# Fitting a nanobody to the helix and strands of a prevent-host-death protein

The site on this bacterial prevent-host-death protein poses a problem of mixed chemistry. A helix carries acidic side chains among aromatic and aliphatic ones, while the neighboring strands offer charges of both signs and backbone groups that can hydrogen bond. A binder has to make contacts that repay the cost of stripping water from this surface. All structures and binding effects here are computed, and only experiments could confirm them.

Target sequence: MNHLTFRQYDALESAIVHARRVAIFRRGTEYIVIPQRLRSANAREAVDVLHPTTGEEMTLFLDEIERLEVVAT

Starting nanobody: EVQLVESGGGLVQPGRSLTLSCAASGFTFRYPVMGWYRQAPGKQRELVAAISRRRTLYADSVKGRFTISRDNAKNSIYLQMNSLRPEDTALYYCALFEYFTASLGVGEVDYWGQGTQVTVSS

Structure prediction before any mutation:
């Protein structure tokens, strides 16, 4: 099962702490979101993210994330 | 079911040291945030120290005197309390969050221990 690199996981945690936007690439789609929390869901690691404009939350499973980058302010 | 077992409380003189321990079991998130909170009589429960995978956080009142640590092999956290003061007298609670988040408020805690009493008195 593919996992984020240590650097990407650290960046995700830092983004949660500092309310930074991230670009998440999943199944060919880019999501620009504000990550809120990391948790276990159905024996998988997940991140709940907030859409920066609409405020809608969605859950992304870490094993489906292809790339993760912190968005410059 | 998550279980938290605290130990190490006691009665000590001001200026002395004490180590609290908390063993955790039954959690499912790989990197839970854990911490110590305390409640003095007549006061609200407050954060003392927290530890995540790579970060620690301390209340200002305990910085430089208290150290939180984790032993992942034992699923345990510890609070080393040095230079104890009468103001540190409280019931100390182990806490566990089954997620990683920036918010560590009392209402955000998923599981509490039963508490261990620390009394600092001449």
């Amino acid at each position: 099962m593919n996992h984020l690199t240590f650097r990407q996981y650290d960046a995700l945690e830092s983004a949660i702490v500092h309310a930074r936007r991230v670009a998440i690439f999943r199944r060919g789609t880019e999501y620009i979101v504000i990550p809120q929390r990391l948790r276990s869901a159905n024996a998988r690691e997940a991140v709940d993210v907030l859409h920066p404009t609409t405020g809608e939350e969605m859950t992304l499973f870490l094993d489906e994330i292809e790339r993760l980058e912190v968005v410059a302010t | 079911e998550v279980q938290l077992v605290e130990s190490g409380g006691g009665l000590v003189q001001p200026g002395r040291s004490l180590t609290l321990s908390c063993a955790a079991s039954g959690f499912t998130f790989r990197y839970p945030v854990m911490g110590w909170y305390r409640q003095a009589p007549g006061k609200q429960r407050e954060l003392v120290a927290a530890i995540s995978r790579r970060r620690t956080l301390y209340a200002d009142s305990v910085k430089g005197r208290f150290t939180i640590s984790r032993d992942n092999a034992k699923n345990s956290i510890y609070l080393q309390m040095n230079s104890l003061r009468p103001e540190d007298t409280a019931l100390y609670y182990c806490a566990l969050f089954e997620y990683f988040t920036a918010s560590l408020g009392v209402g955000e805690v998923d599981y509490w221990g039963q508490g261990t009493q620390v009394t600092v008195s001449s």

Residues are numbered sequentially along each chain, with no antibody numbering scheme. Each candidate carries one mutation in a binding loop (CDR1, CDR2 or CDR3) and is compared with the working design, the best so far.

## CDR1 and CDR2 across the site

The first candidate changes F to N at position 29, where the binder's ring rests against target L38, R39 and S40. In this model, the mutation appears to leave the nanobody far worse at binding. No reliable bound arrangement emerges, perhaps because a small polar amide cannot replace the ring's packing.

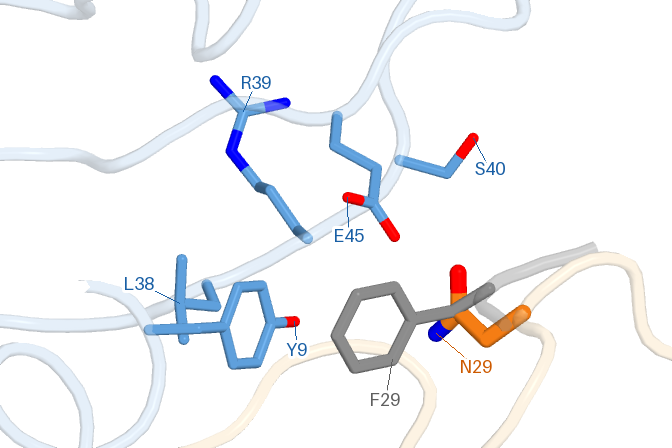
F to N at position 29, with the old side chain in gray, the new one in orange, and target Y9, L38, R39, S40 and E45 in blue. The close-ups each come from a single predicted structure, whose polar contacts are dashed; some don't hold up in repeat predictions, and the text doesn't count them.

R to H at position 30 replaces an arginine that forms a salt bridge with target E45. In terms of predicted binding, this is a large step backward. The variant cannot be placed with confidence. Histidine, shorter and mostly neutral, probably lacks the reach and charge of arginine.

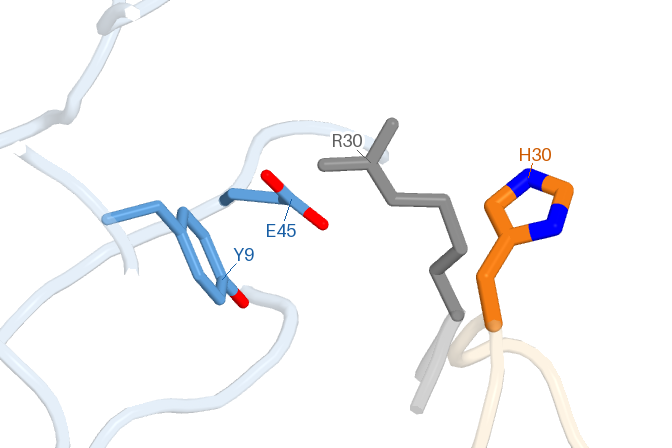
R to H at position 30, with target Y9 and E45.

R to H at position 53 makes the same exchange in CDR2, where the arginine lies against target Y9 and forms salt bridges with D10 and E13. The mutation seems to enhance predicted affinity, and it joins the working design. Binder H53 only grazes target E13, so the contacts do not explain the gain.

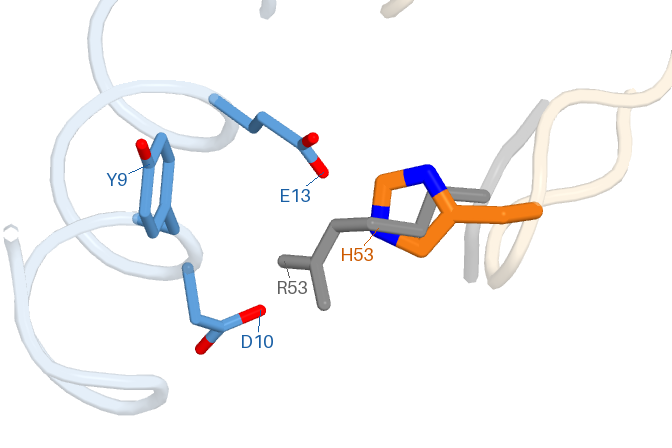
R to H at position 53, with target Y9, D10 and E13.

Y to Q at position 31 replaces a ring that sits against target Y9. Next to the working design, this variant is predicted to bind far worse. Its placement is uncertain, but the loss of aromatic packing is a plausible cause.

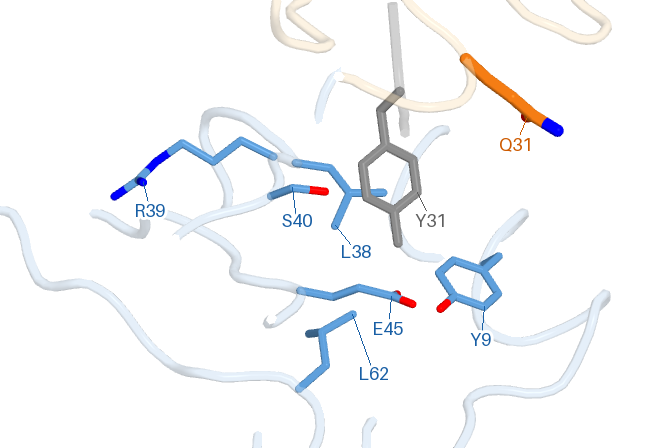
Y to Q at position 31, with target residues including Y9, L38 and E45.

F to L at position 29 alters a phenylalanine that, with H53 in place, has no consistent target contact. The modelled nanobody comes out better at binding, and leucine is carried forward. L29 meets target R39 and E45, and binder T28 gains contact with target S40. The smaller nonpolar side chain may fit more easily against the carbon stems of those charged residues.

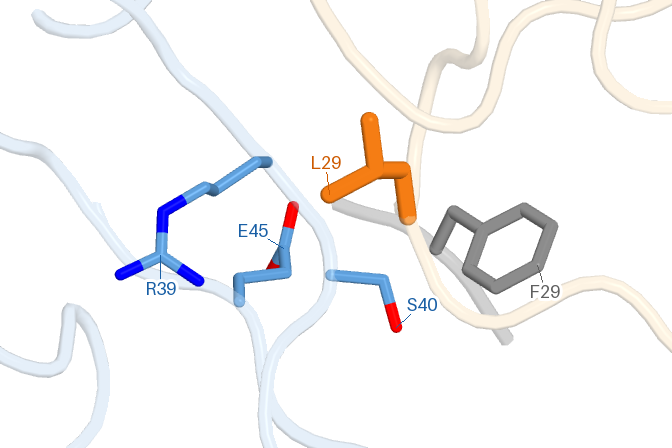
F to L at position 29, with target R39, S40 and E45.

## The strand edge and the helix face

E to Y at position 98 changes a CDR3 residue that touches target S40 and shares a backbone-to-backbone hydrogen bond with it. For computed binding, this is a major setback, and no dependable pose results. Tyrosine has the same backbone groups, so its bulk or the lost charge is the likelier cause.

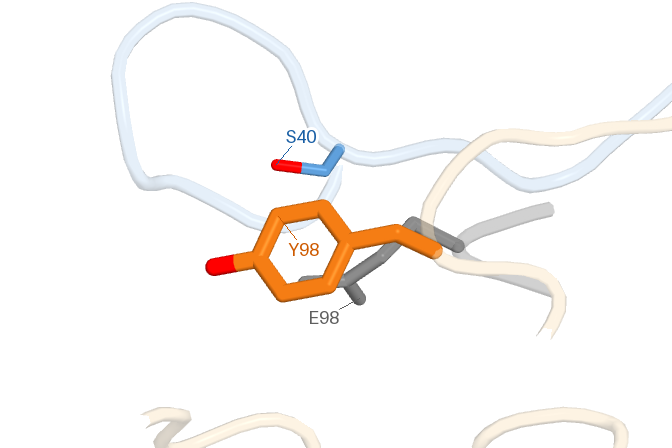
E to Y at position 98, with target S40.

H to I at position 53 replaces a histidine that now contacts target F6 and makes a backbone hydrogen bond to E13. The mutation seems to enhance predicted affinity greatly, giving a working design with L29 and I53. Isoleucine keeps the hydrogen bond and nestles against target F6, Y9, D10 and E13, while target L38 trades its packing with binder F100 for L29. A compact hydrocarbon probably suits both the aromatic rings and the carbon portions of the acids.

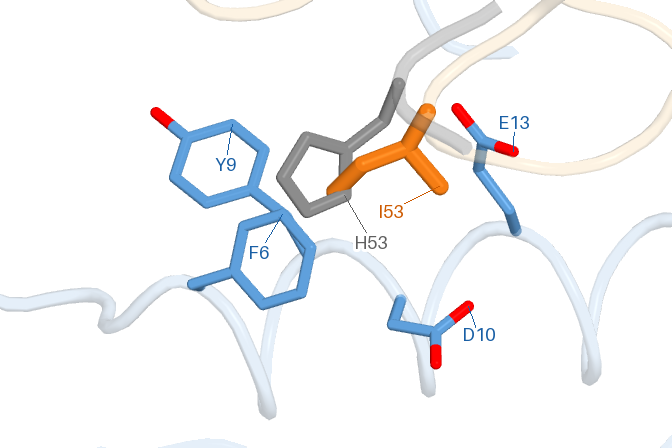
H to I at position 53, with target F6, Y9, D10 and E13.

## CDR1 between the helix and the strands

L to N at position 29 swaps the leucine touching target L38, R39 and E45 for a polar residue of similar size. Compared with the working design, the variant is expected to bind worse. N29 retains only target E45, although binder F100 regains target L38. This suggests that nonpolar character matters as well as size.

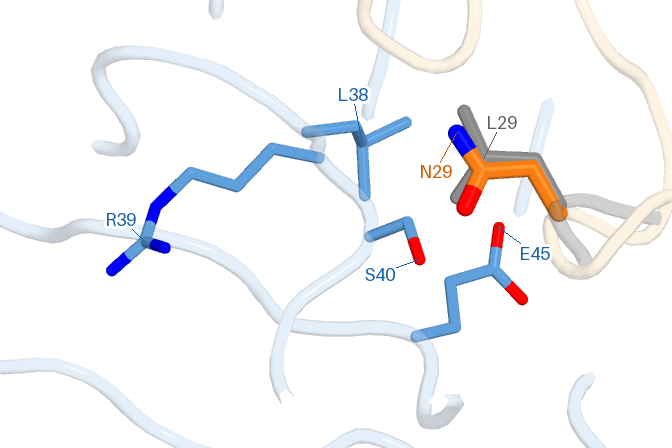
L to N at position 29, with target L38, R39, S40 and E45.

Y to R at position 31 replaces a tyrosine now resting on target F6 and Y9. In the model, the change appears to leave a much poorer binder. Arginine touches only F6 of that pair, and its flexible, charged chain probably covers the patch less well than a ring.

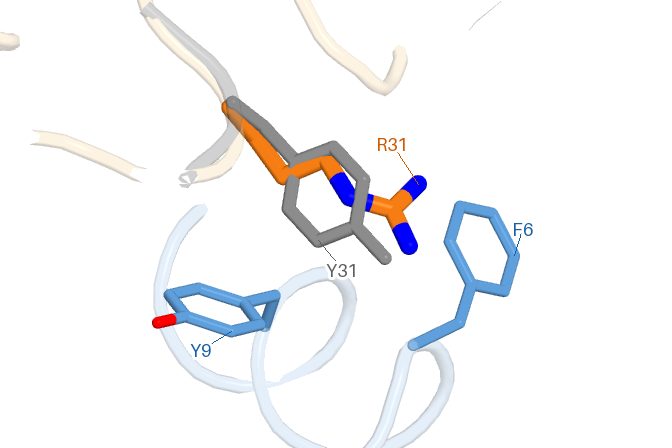
Y to R at position 31, with target F6 and Y9.

T to D at position 28 changes a threonine tucked against target S40, A43 and R44. In terms of predicted binding, the candidate falls far behind, with no trustworthy pose. Despite the nearby arginine, taking water away from a carboxylate may cost too much here.

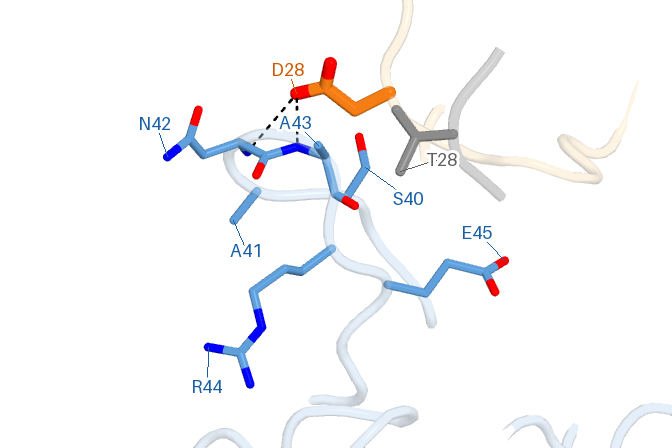
T to D at position 28, with target S40 through E45.

Y to I at position 31 puts a branched hydrocarbon in place of the ring contacting target F6 and Y9. It seems to diminish computed affinity sharply. I31 finds no lasting contact, though binder R54 picks up target F6 and a backbone hydrogen bond to E13. Hydrophobicity alone is apparently not enough at this position.

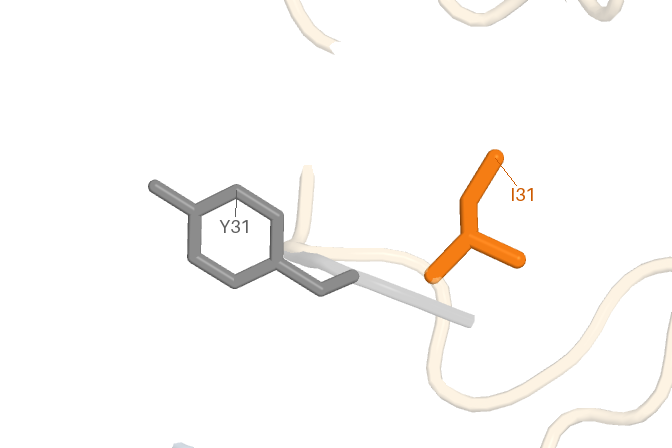
Close-up of Y to I at position 31.

T to W at position 28 sets a double ring where threonine meets target S40, A43 and R44. Beside the working design, this variant is predicted to bind much more weakly. Tryptophan keeps only A43 of the three, while binder L29 gains target S40. The indole may be too large to follow this turn in the target.

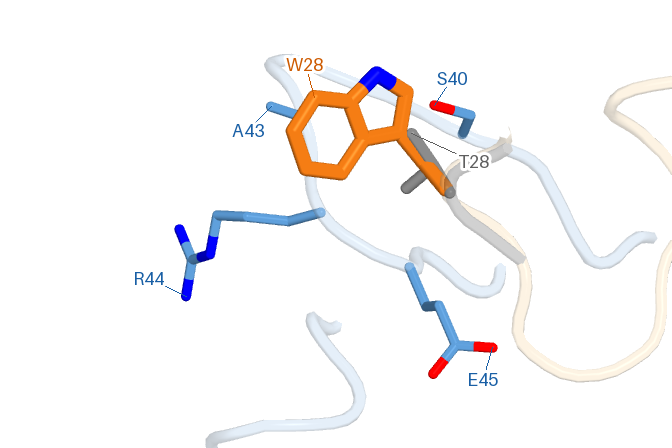
T to W at position 28, with target S40, A43, R44 and E45.

## Around target E13 and R39

I to V at position 53 trims one carbon from the side chain lying against target F6, Y9, D10 and E13. In this model, the nanobody appears no better or worse at binding, and isoleucine stays. Valine preserves those contacts and the backbone hydrogen bond, suggesting that the extra carbon adds little.

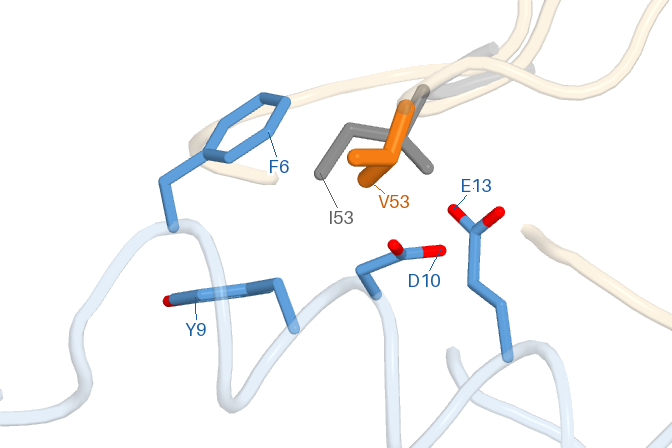
I to V at position 53, with target F6, Y9, D10 and E13.

I to N at position 53 offers an amide to the same helical patch. For predicted binding, it is a long step backward. The nanobody shifts and N53 has no stable contact, while binder L29 and R54 lose their packing against target L38 and D10, respectively. Set beside the valine result, this points to a need for nonpolar surface.

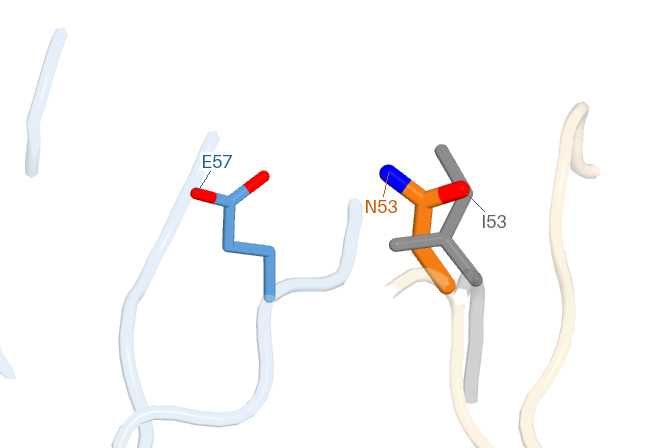
I to N at position 53, with target E57.

L to D at position 29 introduces a negative charge where leucine contacts target L38, R39 and E45. Modelled affinity seems to drop steeply, and no convincing complex emerges. Lost nonpolar packing and repulsion from target E45 could both contribute.

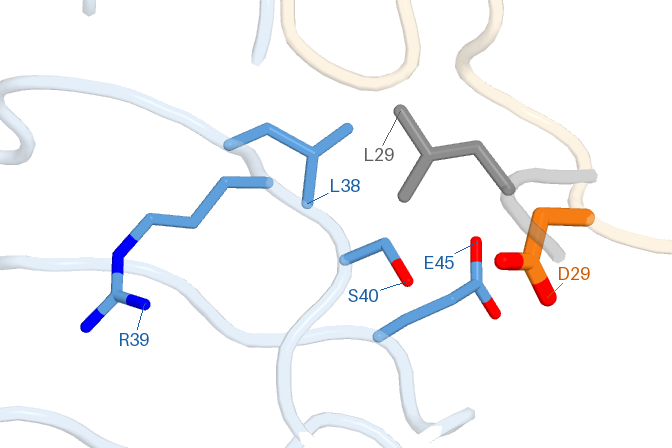
L to D at position 29, with target L38, R39, S40 and E45.

S to K at position 52 replaces a serine that hydrogen bonds to target E13. Next to the working design, the variant is expected to bind far worse. Lysine only brushes that glutamate despite its opposite charge, probably because it is too long to put its amine where the hydroxyl sits.

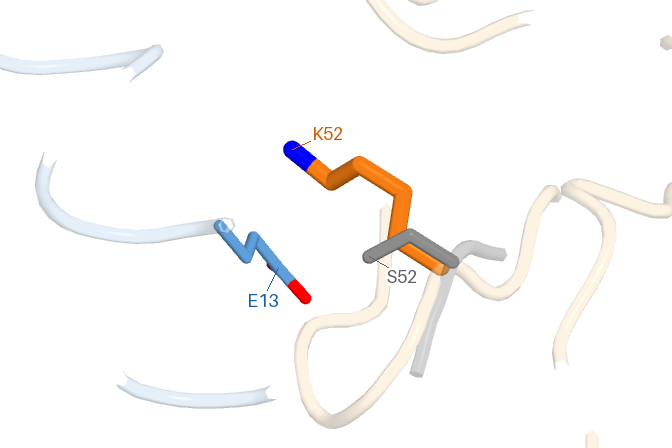
S to K at position 52, with target E13.

L to G at position 29 removes the side chain that meets target L38, R39 and E45. The computed result is a much weaker binder. Glycine just skims target S40 and A41. Binder T28 loses target S40 and R44, and I53 loses target D10, although binder R54 and Y99 gain target F6 and R37. Leucine may therefore help seat the loops as well as supply its own contacts.

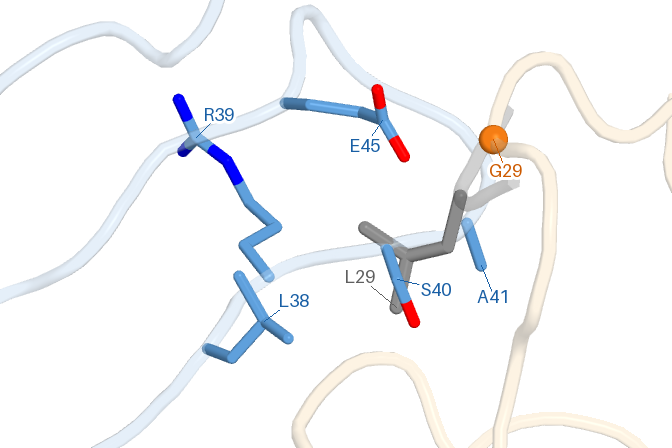
L to G at position 29, with target L38, R39, S40, A41 and E45.

## The binder's rings along the helix

F to T at position 100 replaces a CDR3 residue that covers target E13, I16 and V17 and pairs its backbone with that of L38. In terms of predicted binding, this is a large loss. The backbone hydrogen bond survives, but the helix contacts vanish and binder L29 loses target L38. Threonine is probably too short to reach the helix.

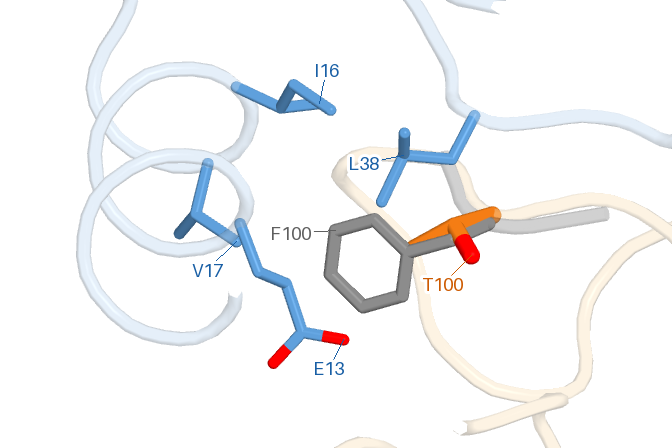
F to T at position 100, with target E13, I16, V17 and L38.

Y to F at position 31 takes the hydroxyl off the ring contacting target F6 and Y9. It seems to leave predicted affinity intact, and tyrosine is retained. Phenylalanine keeps both contacts, which implies that the ring does the work.

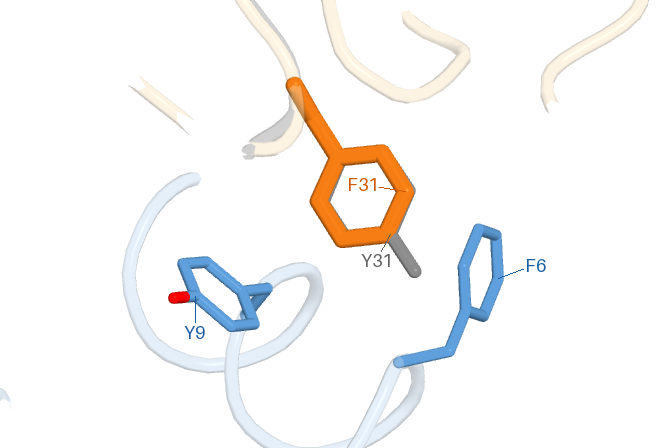
Y to F at position 31, with target F6 and Y9.

## The interface as a whole

The best design carries F to L at position 29 and R to I at position 53, the latter by way of histidine. It is predicted to bind far better than the start, with a confidently modelled interface.

Final nanobody: EVQLVESGGGLVQPGRSLTLSCAASGFTLRYPVMGWYRQAPGKQRELVAAISIRRTLYADSVKGRFTISRDNAKNSIYLQMNSLRPEDTALYYCALFEYFTASLGVGEVDYWGQGTQVTVSS

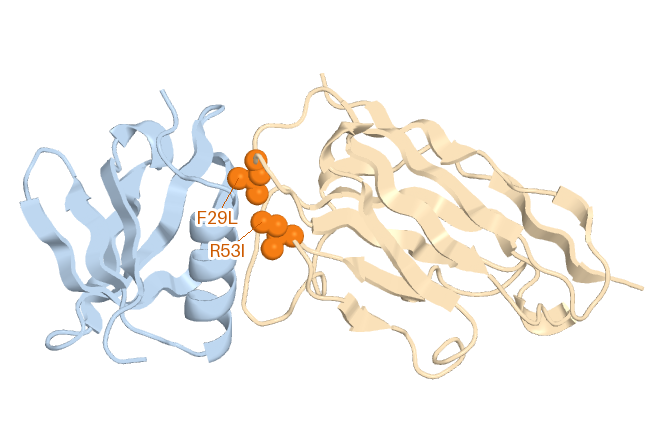
The final complex, with the target in pale blue, the binder in pale orange and the side chains that differ from the start as orange spheres.

Along the target helix, the predictions favor nonpolar packing despite the acidic residues. Binder position 53 does best with isoleucine or valine, position 31 with tyrosine or phenylalanine against target F6 and Y9, and position 100 with its phenylalanine over target I16 and V17. Toward the strands, they favor leucine at 29 and the compact threonine at 28.

They also favor keeping binder S52 for its hydrogen bond to target E13, E98 beside target S40, and R30, which in the final model rests on target Y9 and makes a backbone hydrogen bond to E45. The changes to avoid are polar residues or glycine at 29, asparagine at 53, bulky rings at 28 or 98, loss of the rings at 31 or 100, and charges added simply because an opposite charge lies nearby.